Mutating a nanobody against a resolvase HTH domain-containing protein

The target is a resolvase HTH domain-containing protein from Nocardia, possibly just one domain of it: MVNAYRGGTSTNQLCERYGLSKGGLLKILQEHGVQMRNQPMTEEEIDRAERLYGEGQSLNAVARTVGKAKGSVWKALRERGIDMR

The starting nanobody, numbered sequentially along its chain, is: QVQLVETGGGLVQAGGSLRLSCAASGNIRRFYERGWYRQAPGKQRELVAAIRADGKIRYADSVQGRFTISRDNAKNAVYLQMNSLTPEDTAVYFCNAVRMRAGRGFTYTNYWGQGTQVTVSS

Predicted structure:
Amino acid sequence: MVNAYRGGTSTNQLCERYGLSKGGLLKILQEHGVQMRNQPMTEEEIDRAERLYGEGQSLNAVARTVGKAKGSVWKALRERGIDMR
Amino acid sequence: QVQLVETGGGLVQAGGSLRLSCAASGNIRRFYERGWYRQAPGKQRELVAAIRADGKIRYADSVQGRFTISRDNAKNAVYLQMNSLTPEDTAVYFCNAVRMRAGRGFTYTNYWGQGTQVTVSS
Repeated sequence: MVNAYRGGTSTNQLCERYGLSKGGLLKILQEHGVQMRNQPMTEEEIDRAERLYGEGQSLNAVARTVGKAKGSVWKALRERGIDMR
Repeated sequence: QVQLVETGGGLVQAGGSLRLSCAASGNIRRFYERGWYRQAPGKQRELVAAIRADGKIRYADSVQGRFTISRDNAKNAVYLQMNSLTPEDTAVYFCNAVRMRAGRGFTYTNYWGQGTQVTVSS
């Protein structure tokens, strides 16, 4: 479970796979010291994401690099005033 | 498209105050940065103040402590409060908005208002 999460498997897929609630999954991941991809992004993480995306990396590649979910990166860039698709 | 309209310019005595307003109209609501620039006769247009979508603000050194930029997101407007004005502040003041679009990298578009004259008499 932890290795699948670190490899990019979504929490929704893991909940379905292991028969867990979202809260139960997050508690197990925290107990194993896993930093969650959907935690609020820091200013430094958003700055890094903005630079990487501006350099031409895909949103997926940016998300993988900063260790955050694609949707979180998308939202953080949108909140920076970027007109996202 | 967006149109920027400045208001609040005029003639004021040295030491006085003015408040400039800039309303943005049109179908674009999301800007990376909003700001104020000014251009005095015979000089290049220079930054006065800017505010980013995340609220980070910057000022030209010459206006730091005297001018304050603010915004009202509900009205899609930005403001420049100008205090302790001197004749060196005399210029045409332009509202600016920067649109940054995601695609393959970023595309930047600058929008400019027509400008409003500010004249500070000694």

Every structure and outcome here reflects a computed picture of the interface rather than a laboratory measurement.

The first design carries Y32R, in the binder's CDR1, and is predicted to bind more tightly than the start. Tyr32 hydrogen-bonds to the target's Glu50 and lies against both Glu50 and Ile82. Arg32 gives up that packing but forms a salt bridge with Glu50 and a hydrogen bond to the backbone of the target's Arg80, while keeping the main-chain bond to Gly81. Pairing opposite charges probably outweighs the losses, which include a hydrogen bond from the binder's Gly103 to the target's Tyr53. This design becomes the baseline.

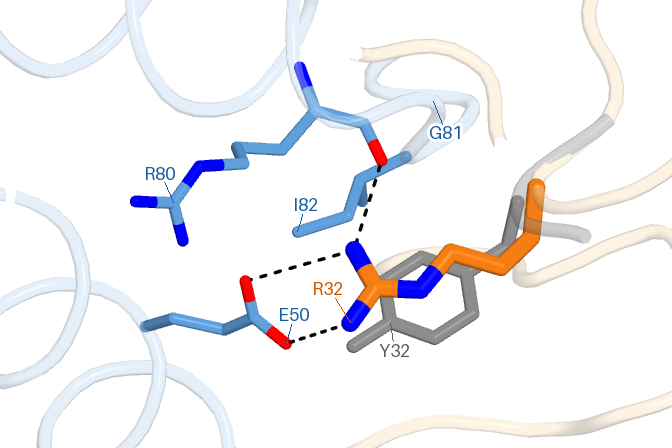
Y32R beside the target's Glu50, Arg80, Gly81 and Ile82, with the old side chain gray, the new one orange and target residues blue. These views use one predicted model apiece and draw its polar contacts as dashes; the text counts only contacts that most of the models share.

With A53M+R99D, in CDR2 and CDR3, the nanobody is expected to be a weaker binder. Met53 reaches the target's Gly81, which alanine only grazes, but Asp99 loses the salt bridge that Arg99 makes with the target's Asp83. The binder's Arg32 also loses its main-chain bond to Gly81. Reversing a charge near an aspartate is a plausible cause, although the two mutations cannot be separated. Neither is kept.

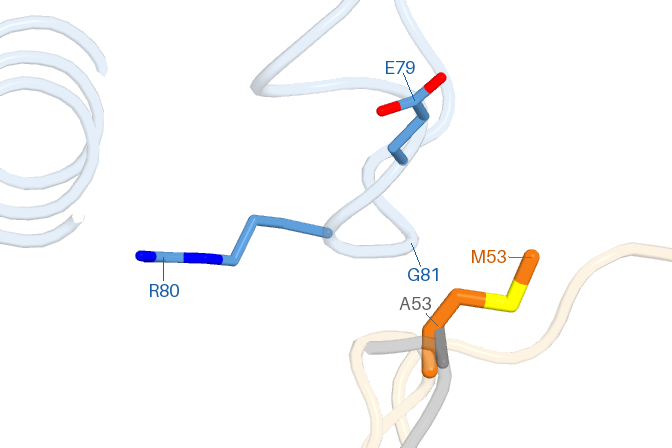
A53M with the target's Glu79, Arg80 and Gly81.

F31S+R32Y, both in CDR1, gives a design predicted to bind far more weakly. The nanobody settles in a different pose, where Tyr32 merely brushes the target's Pro40 and the Glu50 salt bridge is gone. Phe31 hardly contacts the target, and Ser31 has no consistent partner. Since the starting design holds the original site with Tyr32, the serine may contribute, perhaps by altering the loop's shape, but it is not tested alone.

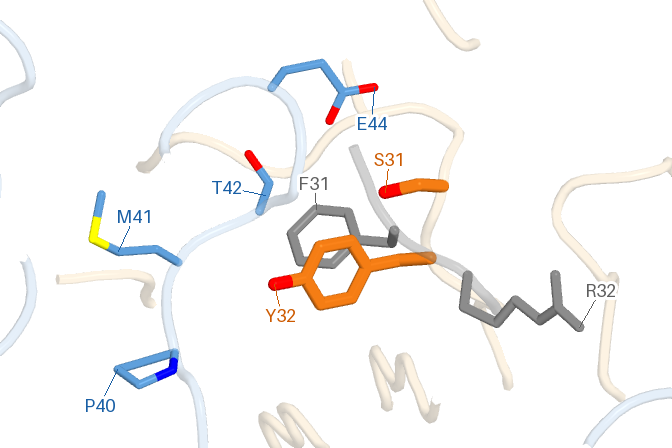
F31S+R32Y near the target's Pro40, Met41, Thr42 and Glu44, with the old binder superimposed on the new pose.

R30Y, also in CDR1, leaves predicted binding about the same. The binder's Arg30 rests against the target's Arg78 and Gly81 and hydrogen-bonds to the Arg78 backbone, at the price of bringing two positive charges together. Tyr30 removes that repulsion but retains only the packing against Arg78. Gain and loss may cancel, and the baseline keeps Arg30.

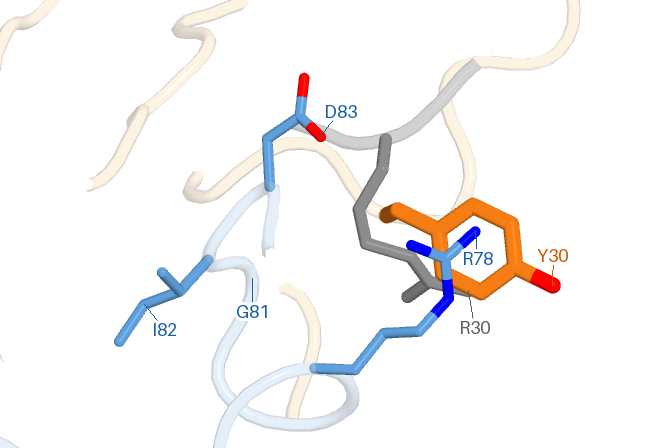
R30Y with the target's Arg78, Gly81, Ile82 and Asp83.

The pair I28P+R30Y is expected to bind about as well as the baseline. The binder's position 28 has no lasting target contact as either isoleucine or proline. This time Tyr30 keeps both the bond to the target's Arg78 backbone and the contact with Gly81, yet nothing is gained, which suggests these contacts are not decisive. Both mutations are dropped.

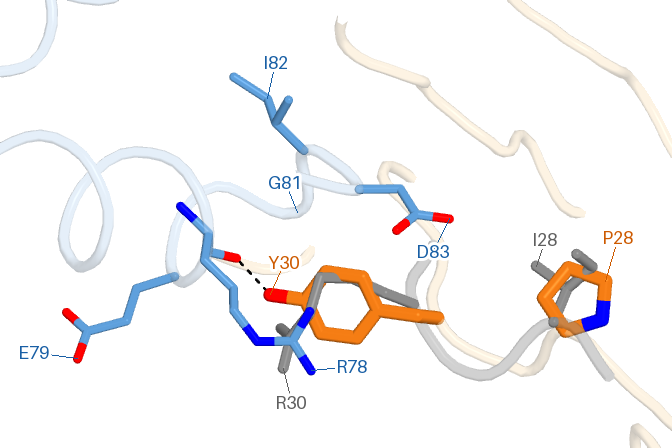
I28P+R30Y with the target's Arg78, Glu79, Gly81, Ile82 and Asp83.

In CDR3, M100H is predicted to weaken binding. Like methionine, His100 sits against the target's Ile82 and makes a main-chain hydrogen bond with Asp83. The only new feature is that the binder's Arg32 comes near the similarly charged target Arg80. The contacts explain little, though a rigid, polar ring may suit Ile82 less than a flexible, hydrophobic chain does. Met100 stays.

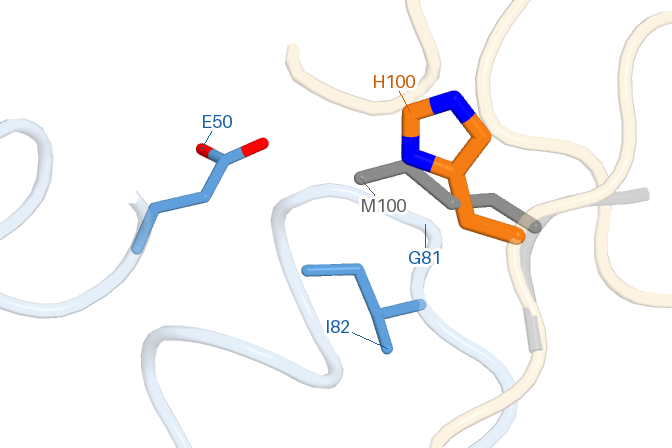
M100H with the target's Glu50, Gly81 and Ile82.

R32H+G105E, in CDR1 and CDR3, is expected to make a much weaker binder. No reliable arrangement of the complex emerges, so the new contacts are unknown. Histidine is shorter than arginine and mostly uncharged, a poor substitute in the salt bridge to the target's Glu50. Glutamate adds bulk and charge where the binder's Gly105 skims the target's Tyr53, Gly54 and Gly56. Either could be responsible, and both are discarded.

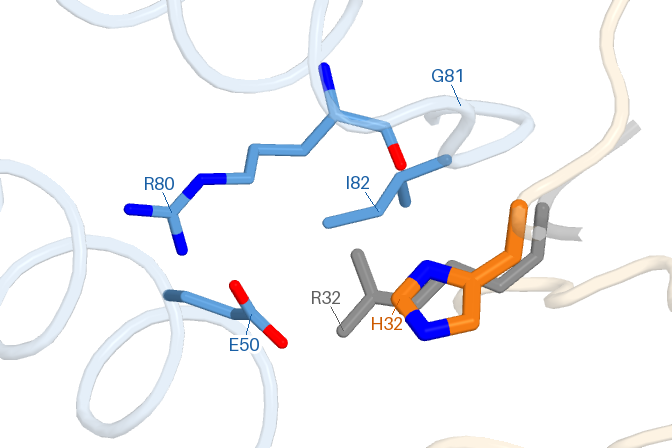
R32H with the target's Glu50, Arg80, Gly81 and Ile82.

The CDR3 mutation F106L yields a design predicted to bind more weakly. The ring of Phe106 covers the target's Glu50, Tyr53, Gly54 and Ile82. Leucine still meets the last three but misses Glu50, which the binder's Met100 now touches. A flat ring probably covers this helical surface better than a smaller, branched chain, and the baseline is unchanged.

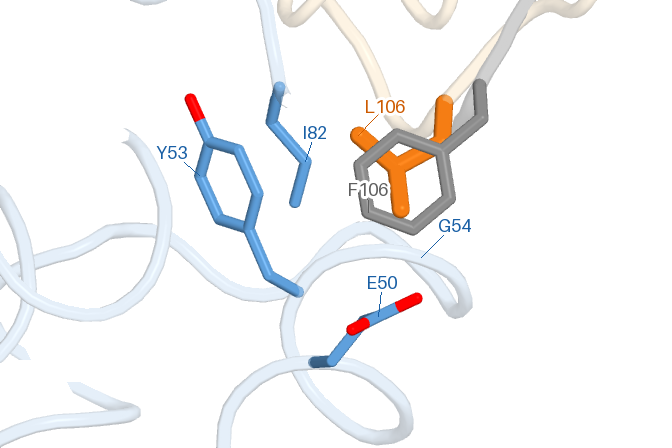
F106L with the target's Glu50, Tyr53, Gly54 and Ile82.

F106Y is expected to give a stronger binder. Tyrosine preserves the phenylalanine's packing and adds a hydrogen bond to the backbone of the target's Glu50. The likely benefit is a hydroxyl that finds a partner without costing any of the ring's coverage. The baseline now carries Y32R+F106Y.

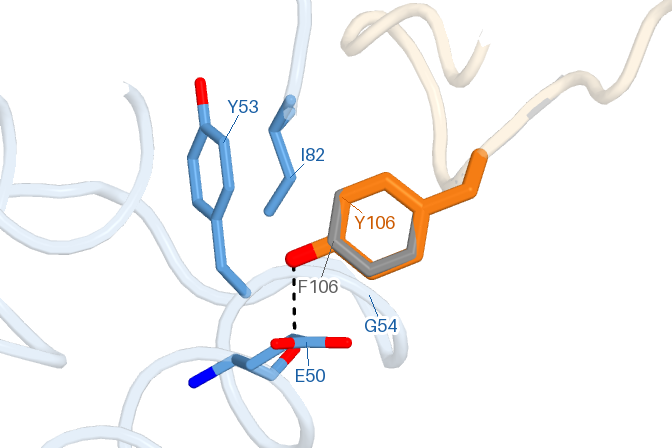
F106Y with the target's Glu50, Tyr53, Gly54 and Ile82.

The design with A102P, in CDR3, is predicted to bind much more weakly, and its placement on the target is uncertain. Ala102 nestles against the target's Tyr53 and Met84 and shares a main-chain hydrogen bond with Asp83. Proline has no amide hydrogen to donate and restricts the backbone, either of which might disturb the loop in this design. Without a dependable structure the cause stays open, and the mutation is set aside.

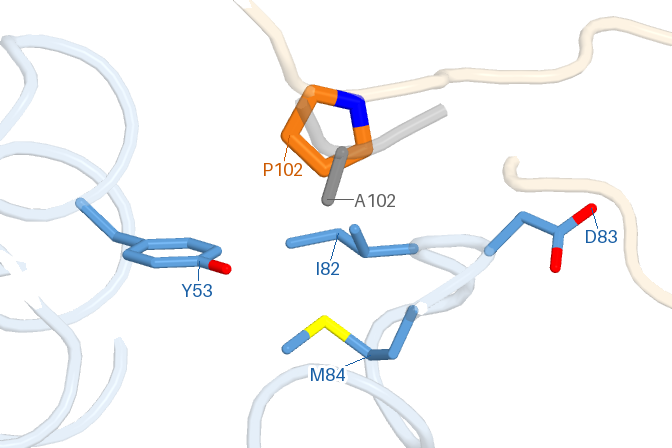
A102P with the target's Tyr53, Ile82, Asp83 and Met84, the variant superimposed on the earlier design's pose.

Predicted binding is essentially unchanged by D54S, in CDR2. The binder's Asp54 forms a salt bridge with the target's Arg80 but also lies near the negatively charged Glu43. Serine gives up both the attraction and the repulsion, while the binder's Ala53 comes to rest against Arg80. A salt bridge can evidently be dispensable, perhaps because of the charges around it. The baseline retains Asp54.

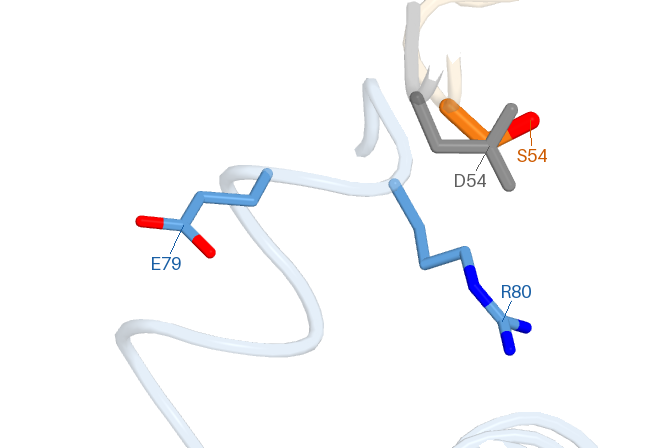
D54S with the target's Glu79 and Arg80.

M100R is expected to make the nanobody a far weaker binder. Arg100 keeps methionine's contacts with the target's Ile82 and Asp83, and replaces packing against Glu50 with a salt bridge, so the contacts alone do not account for the result. One possibility is that a charge is costly beside hydrophobic Ile82, especially when the binder's Arg32 already pairs with Glu50. Methionine is retained.

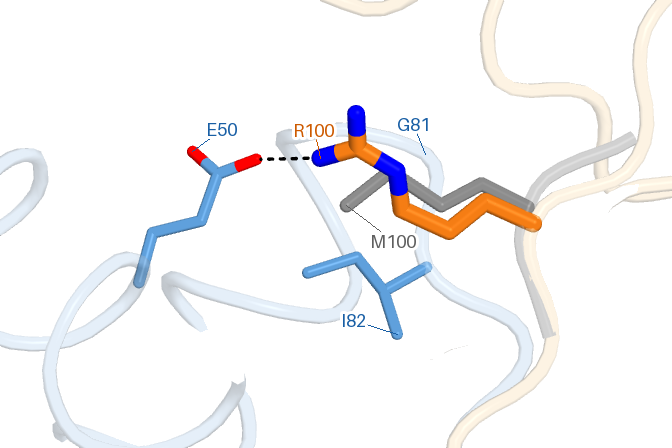
M100R with the target's Glu50, Gly81 and Ile82.

Together, R30L+A102P are predicted to bind more tightly than the baseline. Leu30 keeps the packing against the target's Arg78 and Gly81, shedding both the charge repulsion and the backbone hydrogen bond. Pro102 loses its main-chain bond to Asp83 but fits against Tyr53, Ile82, Asp83 and Met84. The binder's Gly105 gains a main-chain bond with the target's Gly54, while its Lys56 approaches the like-charged Arg80. Because A102P alone fares so poorly and R30L is never tested alone, the credit belongs to the pair: a mutation's effect can depend on the rest of the sequence. Both join the baseline.

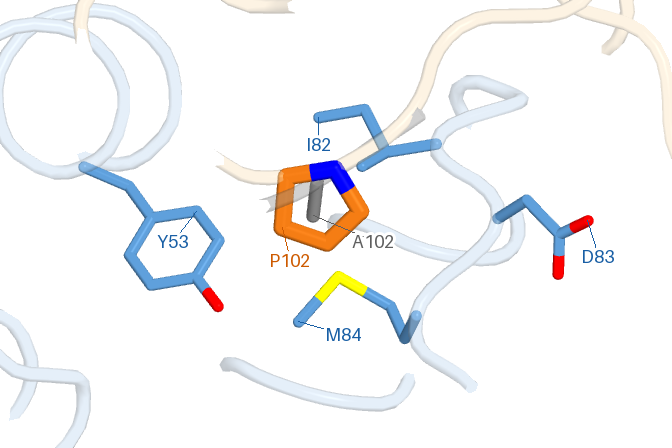
A102P with the target's Tyr53, Ile82, Asp83 and Met84.

With R104G, in CDR3, the design is predicted to bind far more weakly. Arg104 makes only glancing contact with the target's Gly54 and Glu55, so little is lost directly. Elsewhere, however, the binder's Arg32 loses its main-chain bond to Gly81, and Pro102 no longer rests on Asp83. Glycine may loosen the loop, or the arginine may provide longer-range attraction to Glu55. Arg104 remains.

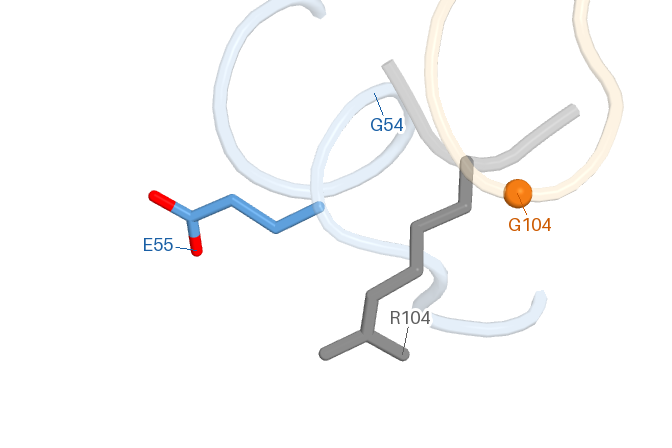
R104G with the target's Gly54 and Glu55.

A much weaker binder is expected from Y106L. In the current baseline, Tyr106 hydrogen-bonds to the backbone of both Glu50 and Gly54 on the target. Leucine loses these bonds and the packing against Glu50. The binder's Gly105 also lets go of Gly54, and Pro102 of Asp83, suggesting that the tyrosine helps seat its neighbors. The mutation is not adopted.

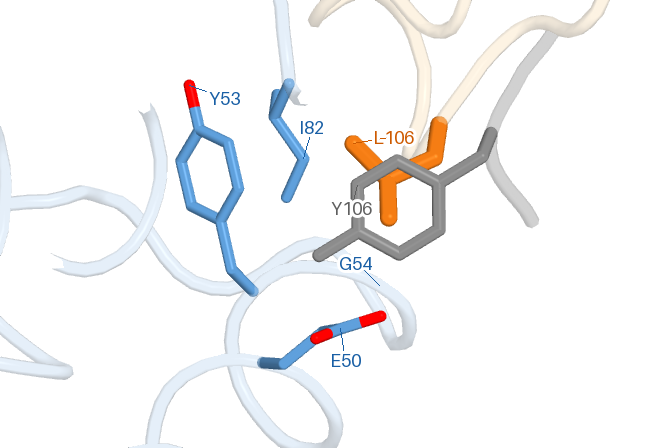
Y106L with the target's Glu50, Tyr53, Gly54 and Ile82.

M100W gives a design predicted to bind far more weakly, with no trustworthy model of the complex. The bulky indole may not fit where methionine lies against the target's Ile82. Along with the histidine and arginine designs, this points to a site that prefers a slender, flexible, nonpolar side chain. The baseline keeps Met100.

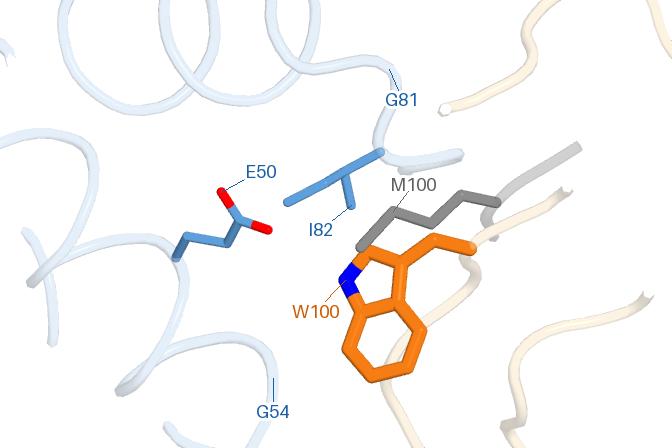
M100W with the target's Glu50, Gly54, Gly81 and Ile82.

Y106V is expected to produce a far weaker binder. Valine still touches the target's Tyr53, Gly54 and Ile82, but loses the Glu50 packing and both of tyrosine's hydrogen bonds. The main-chain bonds made by the binder's Arg32 and Gly105 disappear too, as does Pro102's contact with Ile82. As with leucine, hydrophobicity seems insufficient without the ring's reach, and Tyr106 stays.

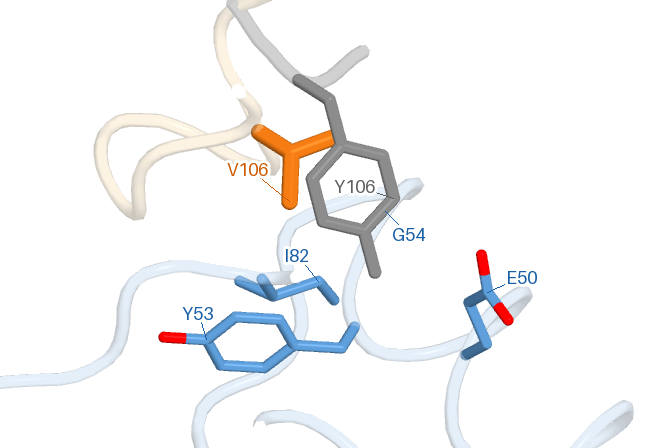
Y106V with the target's Glu50, Tyr53, Gly54 and Ile82.

The best design overall carries R30L+Y32R+A102P+F106Y. It has a confidently modelled interface and is predicted to bind far more tightly than the start: QVQLVETGGGLVQAGGSLRLSCAASGNIRLFRERGWYRQAPGKQRELVAAIRADGKIRYADSVQGRFTISRDNAKNAVYLQMNSLTPEDTAVYFCNAVRMRPGRGYTYTNYWGQGTQVTVSS

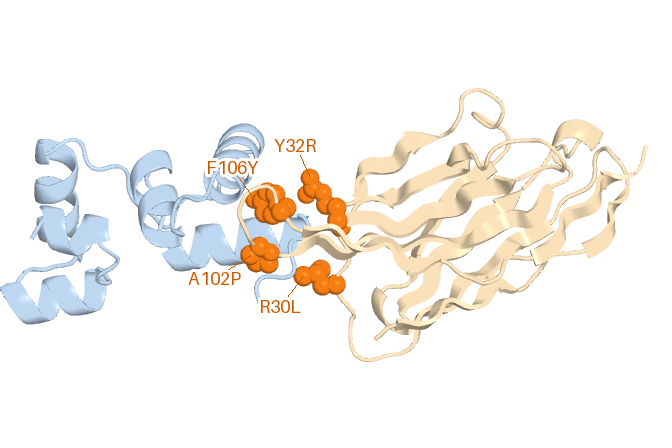
The whole final complex, with the target pale blue, the binder pale orange and the side chains that differ from the start as orange spheres.

The predictions favor a binder that grips the target's helical patch at Glu50, Tyr53 and Gly54 together with the loop from Gly81 to Met84. On the binder, they favor arginine at 32 to pair with Glu50, methionine at 100 to lie against Ile82, and tyrosine at 106 to cover the helix and hydrogen-bond to its backbone. Proline at 102 is favored in combination with leucine at 30, but not alone. Arg104 is worth keeping despite its scant contact, and probably so is Arg99, opposite the target's Asp83. Binder positions 30 and 54 appear more tolerant.

The predictions disfavor smaller aliphatic side chains at 106, polar, charged or bulky ones at 100, and glycine at 104. Designs that remove Arg32 or Arg99 also fare worse, though each carries a second mutation. An added salt bridge is not enough in itself: on this target, its predicted value depends on where the charge sits and what it replaces.